# Side-chain replacements in a minibinder against a YaaR family protein

The target, a YaaR family protein from Bacillota: MSKAGARRDGTLLKSRRRSTSAPAEPVFGEVLRAEQTPELDLETALREIEEYGRRLEQSPVLANLLRYKKKVGDLLRFVIERSYAVQESSSYDPQGRRRLFVLVETINQKLEALVQDFLAKHGPPLDLVSRLDEIRGLLLDLHI

The starting design, a 63-residue minibinder: QTEKDKKLVEKVKKILEKAVENGATVEEIVQLVQGLIDENPDMSDDAIDKILKILDKVIEKMQ

Structure prediction before any mutation:
Amino acid sequence: MSKAGARRDGTLLKSRRRSTSAPAEPVFGEVLRAEQTPELDLETALREIEEYGRRLEQSPVLANLLRYKKKVGDLLRFVIERSYAVQESSSYDPQGRRRLFVLVETINQKLEALVQDFLAKHGPPLDLVSRLDEIRGLLLDLHI
Amino acid sequence: QTEKDKKLVEKVKKILEKAVENGATVEEIVQLVQGLIDENPDMSDDAIDKILKILDKVIEKMQ
Repeated sequence: MSKAGARRDGTLLKSRRRSTSAPAEPVFGEVLRAEQTPELDLETALREIEEYGRRLEQSPVLANLLRYKKKVGDLLRFVIERSYAVQESSSYDPQGRRRLFVLVETINQKLEALVQDFLAKHGPPLDLVSRLDEIRGLLLDLHI
Repeated sequence: QTEKDKKLVEKVKKILEKAVENGATVEEIVQLVQGLIDENPDMSDDAIDKILKILDKVIEKMQ
């Protein structure tokens, strides 16, 4: 049934459809203030985040980490607000929305851990590049 | 929006100066800045840049 008559099998081959086990759904207290400007182009936002990530790798100072974190946060807010505003019948999936909230929380936790490590080390951690690569992978999972 | 951003940058500067005078740690200063940015998601990139430059100067003085 991806289009085909899903006879219910397939799922046994995809036992990892839930990429994370997470009970917590973030409560977004500003849902009613969903973005009223034109929607961000997801591809354009991801490209901008890549640019800020590259700046951070080239000049690994706290200010560039906070710039990167702000840009990621803007995308996360947009994606969450879109998930509340779009009630398309064929796309509504409560399990998918829960996975989105867990993914957003995971990305936020990894960003905060980077900030804390930066402060504790008085500079970039040695594994900065690999941790940014991990975040990039999670960001690419933000499809719809 | 530009007027709102200018007032916010000035407010952040005063908050950080007061926090340093009251003995805040670098971690506390960074947490204050992150909170102020999070509370004002519509801030322009230029305002963010100014705030982060202020943060850099403050941290440099503390270290």

The site was a helical surface of the target, where nonpolar A63, L66 and L119 lay alongside basic R67, K69, K70 and K71. All structures and binding outcomes here were computed, and none was measured.

From the binder's second helix, E27 and V30 rested on target L119, Q34 met L66 and hydrogen-bonded to K69, and I37 lay against K70. From its third helix, I48 also met K70, L52 covered A63, L66 and R67, and D45 and D49 formed salt bridges with K71 and R67, respectively.

Each trial modified the best design so far, called the parent. Replacements always refer to the binder.

## Trial 1: Q34→R and I37→M

Q34→R with I37→M was predicted to be strongly deleterious. The variant had no reliable docking position. Arginine may have been repelled by target K69, the hydrogen-bond partner of binder Q34, but the methionine near target K70 could also have contributed.

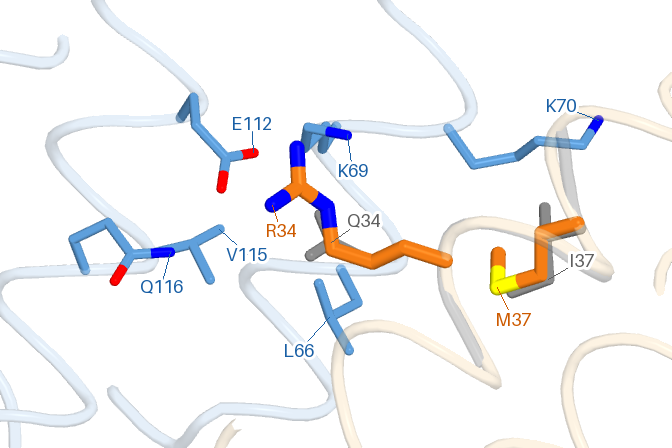
Q34→R and I37→M overlaid on the parent's pose near target L66, K69 and K70, with old side chains gray, new ones orange and target residues blue. Here and below, any dashes link polar atoms that lie close in one sampled model; the description keeps to bonds found in a majority of the models.

## Trial 2: Q34→V and D49→L

With Q34→V and D49→L, predicted binding was greatly reduced. No convincing complex emerged. Valine could not reproduce the hydrogen bond to target K69, nor leucine the salt bridge to R67, so the pair may have removed too much polar pairing.

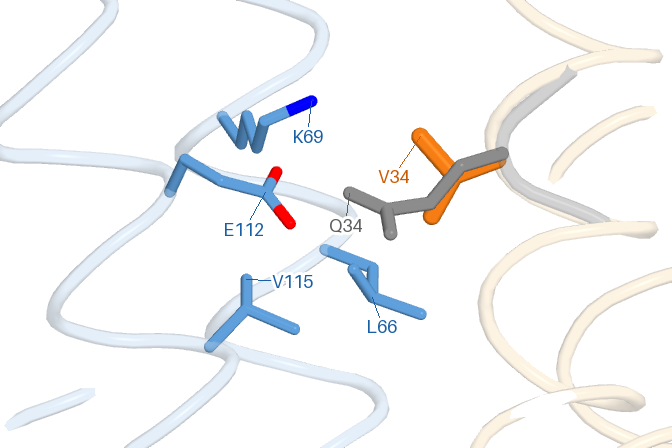
Q34→V on the parent's pose, near target L66 and K69.

## Trial 3: I37→V and Q63→E

I37→V plus Q63→E came out far behind in the prediction. Its placement was uncertain. Valine shortened a side chain resting on target K70, while binder Q63, at the chain's end, had only grazed target H122. These contacts did not explain so large a loss.

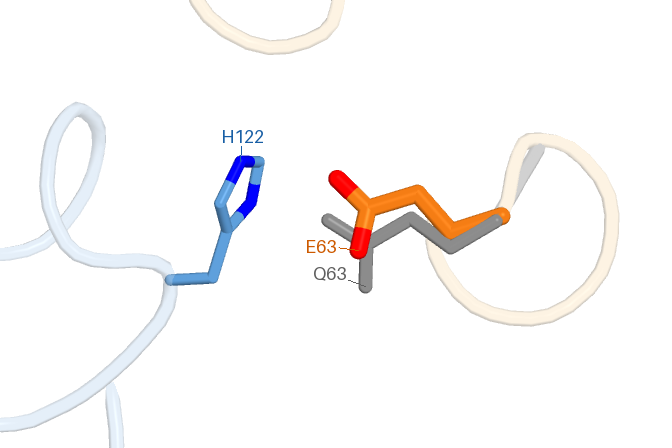
Q63→E on the parent's pose, beside target H122.

## Trial 4: E27→Q, D45→E and L52→V

Together, E27→Q, D45→E and L52→V were predicted to be very harmful. The binder found no dependable pose. The replacements removed a charge beside target L119, lengthened the acid paired with K71, and shortened the leucine covering A63, L66 and R67. Valine also favors helices less than leucine, although its share of the loss was unknown.

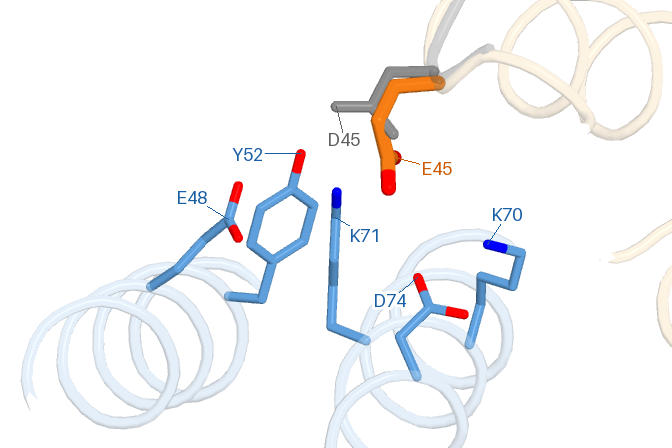
D45→E on the parent's pose, near target E48, K71 and D74.

## Trial 5: Q34→R, L52→E and L55→M

Predicted binding fell sharply with Q34→R, L52→E and L55→M. Docking was again uncertain. Arginine brought positive charge toward target K69, and glutamate put a carboxylate where leucine had covered nonpolar surface. Either could have been costly, whereas binder L55 had only brushed target L66.

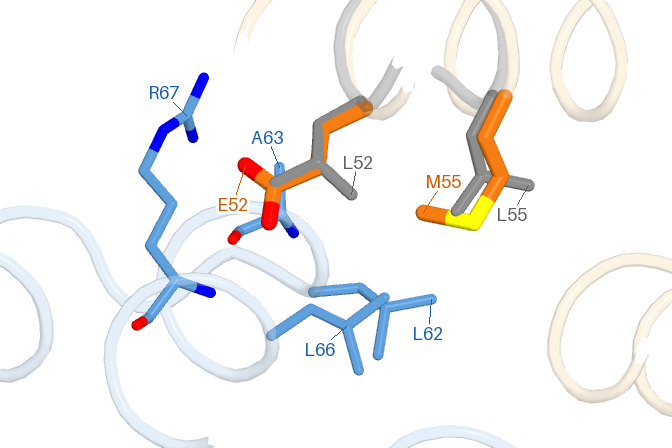
L52→E and L55→M on the parent's pose, near target A63, L66 and R67.

## Trial 6: D49→F and L52→Q

D49→F with L52→Q was predicted to be roughly neutral, and the parent was kept. The binder, however, adopted a different pose. Binder F49 lay against target E112 and Q116, replacing the salt bridge to R67. Binder Q52 left the patch around target A63, hydrogen-bonded to K69, Q116 and the E112 backbone, and leaned on E112 and V115. New contacts apparently offset the old, so this tie said little about tolerance in the original pose.

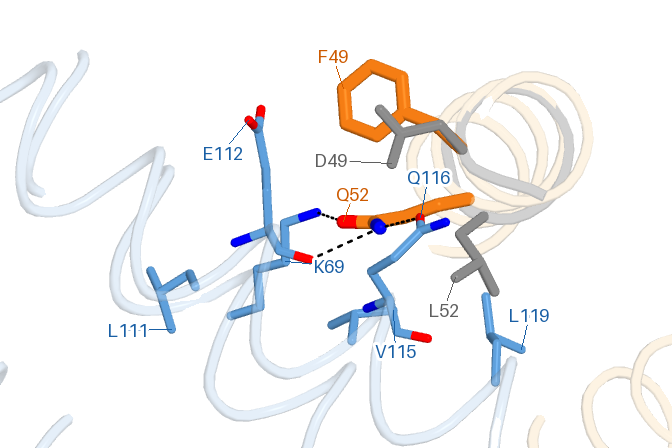
D49→F and L52→Q near target K69, E112, V115 and Q116, with the parent laid onto the new pose.

## Trial 7: P41→T and D49→E

The prediction put P41→T with D49→E far behind the parent. Yet binder E49 kept the salt bridge to target R67, and T41 rested on R77, which the proline had hardly reached. The contacts offered no explanation, though losing proline may have loosened the binder's loop.

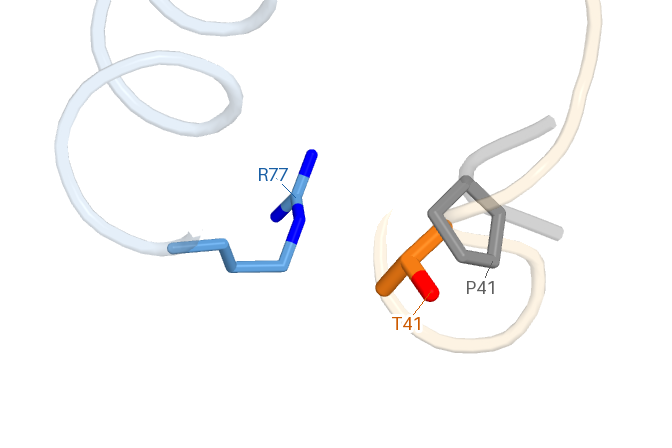
P41→T beside target R77.

## Trial 8: E27→H, L52→F and Q63→K

E27→H, L52→F and Q63→K were jointly predicted to be highly deleterious. Binder H27 traded contact with target L119 for a hydrogen bond to Q116. Binder F52 still met target L66 and R67 but lost A63, and binder K63 had no lasting partner. Binder V30 gained contact with target L66. The rigid ring may have fitted less well than leucine, but it was not tested alone.

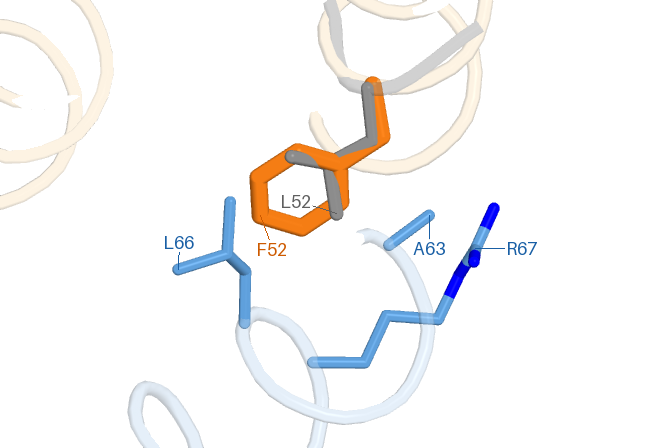
L52→F beside target A63, L66 and R67.

## Trial 9: V30→I, I37→K and D56→K

Combining V30→I, I37→K and D56→K greatly reduced predicted binding. No trustworthy pose remained. Isoleucine added bulk at target L119, while the lysines added positive charge beside K70 and near A63. Repulsion from this basic surface was a plausible cause.

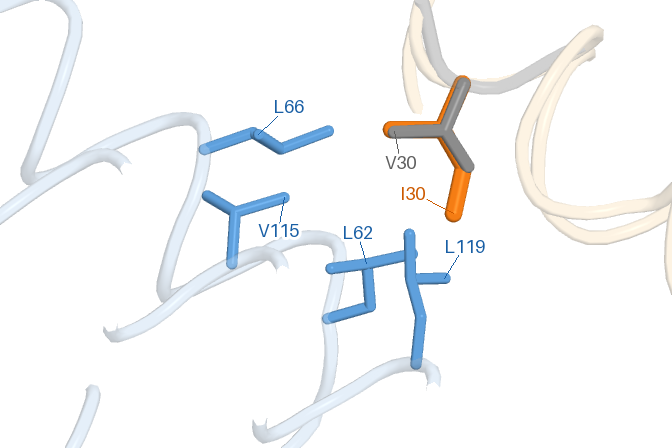
V30→I on the parent's pose, near target L62, L66 and L119.

## Trial 10: E27→A, Q31→N and D49→E

E27→A, Q31→N and D49→E came out well behind in the prediction. The complex was poorly defined. Alanine removed most of a side chain lying on target L119, asparagine shortened one that skimmed Q116, and glutamate lengthened the partner of R67. No single cause could be singled out.

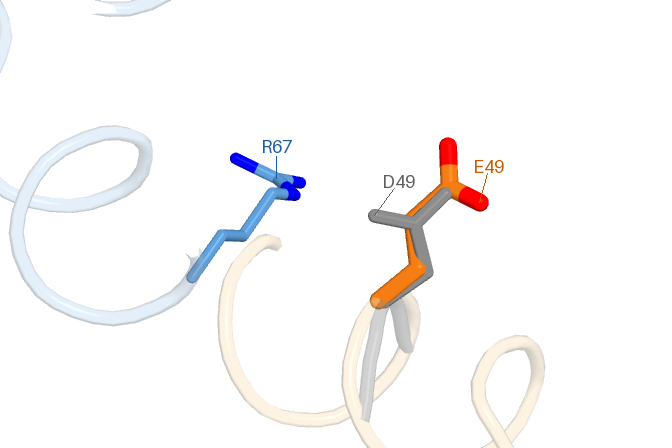
D49→E on the parent's pose, beside target R67.

## Trial 11: V30→L and I48→M

The pair V30→L and I48→M was predicted to be very harmful. It gave no credible binding geometry. Both side chains stayed hydrophobic, so the shapes presented to target L119 and K70 may have mattered more than hydrophobicity alone.

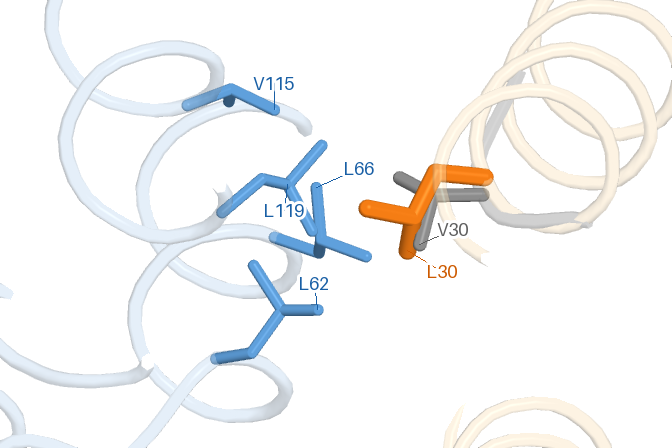
V30→L on the parent's pose, near target L62, L66 and L119.

## Trial 12: Q31→H, L52→F and L55→I

For Q31→H, L52→F and L55→I, predicted binding dropped steeply. The binder could not be placed with confidence. Binder Q31 and L55 had made only glancing contacts, with target Q116 and L66, so suspicion fell on F52, as in trial 8, without being confirmed.

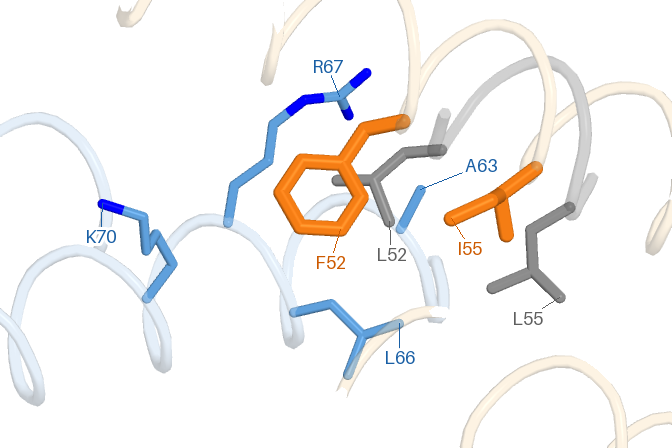
L52→F and L55→I near target A63, L66 and R67.

## Trial 13: I37→V and P41→K

I37→V with P41→K was predicted to be severely deleterious. Its pose was unresolved. Valine trimmed the side chain at target K70, while lysine replaced a loop proline close to K70, D74 and R77. Charge repulsion or a looser loop could have been responsible.

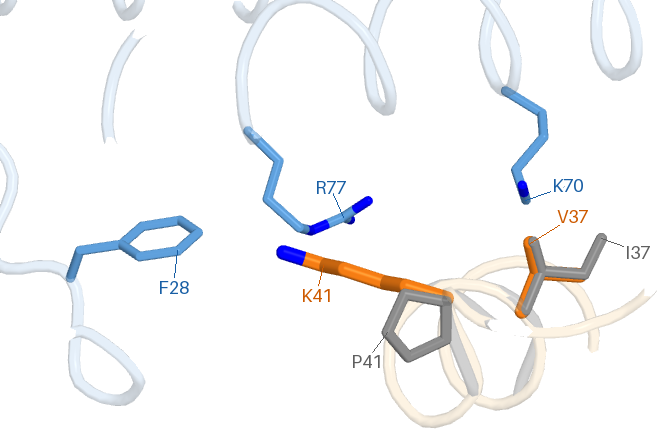
I37→V and P41→K on the parent's pose, near target K70 and R77.

## Trial 14: K14→E, Q34→M and D49→E

K14→E, Q34→M and D49→E left predicted binding much reduced. Binder position 14 had no stable target contact before or after, and E49 still paired with target R67. Binder M34 lay against target L66, K69 and V115 but lost the hydrogen bond to K69. Extra packing may not have repaid that loss, although D49→E had also appeared in two earlier losing variants.

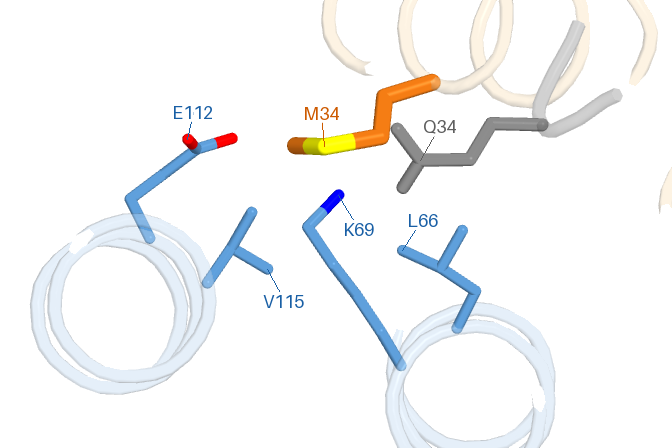
Q34→M among target L66, K69, E112 and V115.

## Trial 15: D45→E and D56→R

D45→E with D56→R fell far behind in the prediction. The binder moved to another pose. Binder E45 paired with target R98 instead of K71. Binder R56, no longer near target A63, formed a salt bridge with E105, lay against E105 and Q109, and hydrogen-bonded to Q109 through a backbone atom. These new pairings apparently did not make up for the original interface.

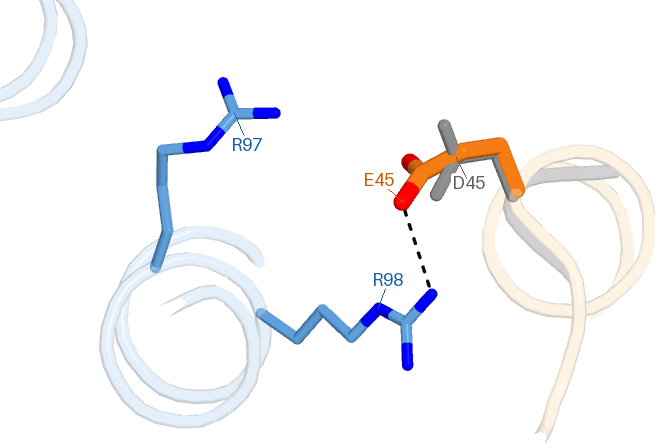
D45→E near target R97 and R98, with the parent laid onto the new pose.

## Trial 16: I37→V, I48→F and D56→E

I37→V, I48→F and D56→E were together predicted to be beneficial, and this variant became the parent. Binder F48 spread across target L66, R67 and K70, where isoleucine had met only K70. Binder V37 kept its contact with target K70, and E56 still just grazed A63. Binder D45 also lost its unfavorable proximity to target E48.

Lysine and arginine have long nonpolar stems on which a ring can rest, so phenylalanine plausibly helped, though it was not isolated. The smaller V37, present in two earlier losing variants, may here have made room for it.

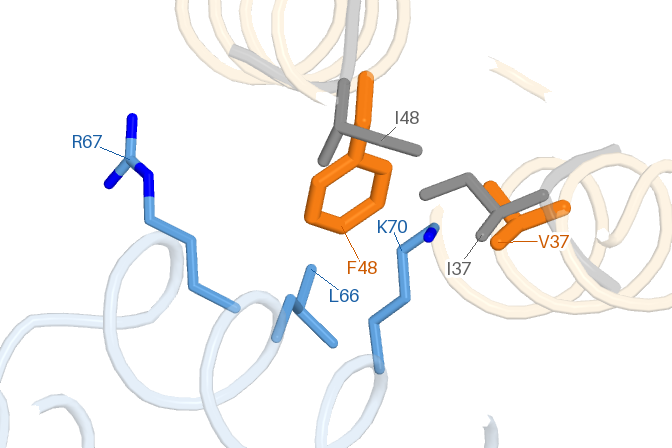
I37→V and I48→F against target L66, R67 and K70.

## Trial 17: Q31→N and V33→W

Predicted binding improved with Q31→N and V33→W, and both were carried forward. Binder V33 had lacked a steady partner, whereas tryptophan reached target L66. Binder Q31 had hydrogen-bonded to target E112 in the new parent, and N31 bonded to Q116 instead.

Meanwhile, binder F48 lost contact with target L66, and binder D49 lost its salt bridge to R67. Covering a leucine with the large indole ring may have outweighed those losses, but the two replacements were not separated. Q31→N had also been part of the loss in trial 10.

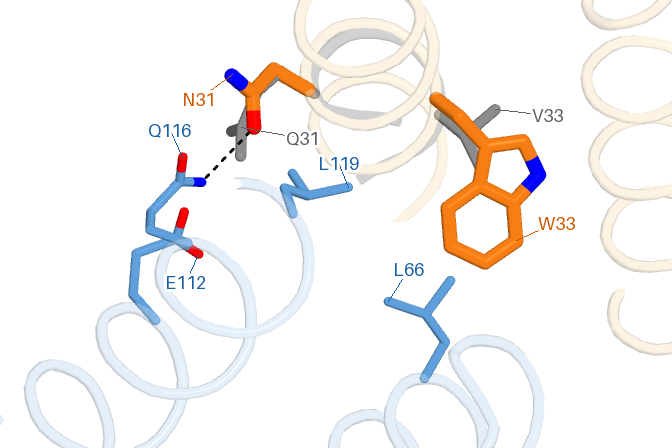
Q31→N and V33→W near target L66, E112 and Q116, with the parent laid onto the new pose.

## The final design

The best design overall came from trial 17: QTEKDKKLVEKVKKILEKAVENGATVEEIVNLWQGLVDENPDMSDDAFDKILKILEKVIEKMQ

It carried Q31→N, V33→W, I37→V, I48→F and D56→E. It came out ahead of the start in the prediction, with a confidently modelled interface.

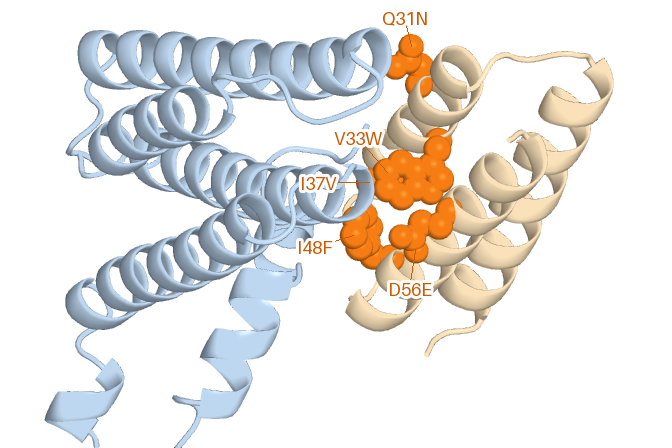
The whole final complex, with the target pale blue, the binder pale orange and side chains that differ from the start as orange spheres.

## What this target wants from a binder

The predictions favored nonpolar cover over target L66 and the stems of R67 and K70. Binder W33, Q34 and L52 met L66, while F48 lay across R67 and K70, with V37 also against K70. Compact V30 suited target L119, and L52 and E56 covered A63.

Around that core, they favored amides at binder positions 31 and 34 for target Q116 and K69, aspartate at 45 for K71, and proline at 41 against R77. The salt bridge from binder D49 was dispensable in the final design.

The predictions argued against adding positive charge at binder positions 34, 37, 41 and 56, enlarging V30, lengthening D45 or D49, and replacing Q34 or L52 in this pose. Because replacements always came in groups, these cautions rested on combinations rather than on any one residue.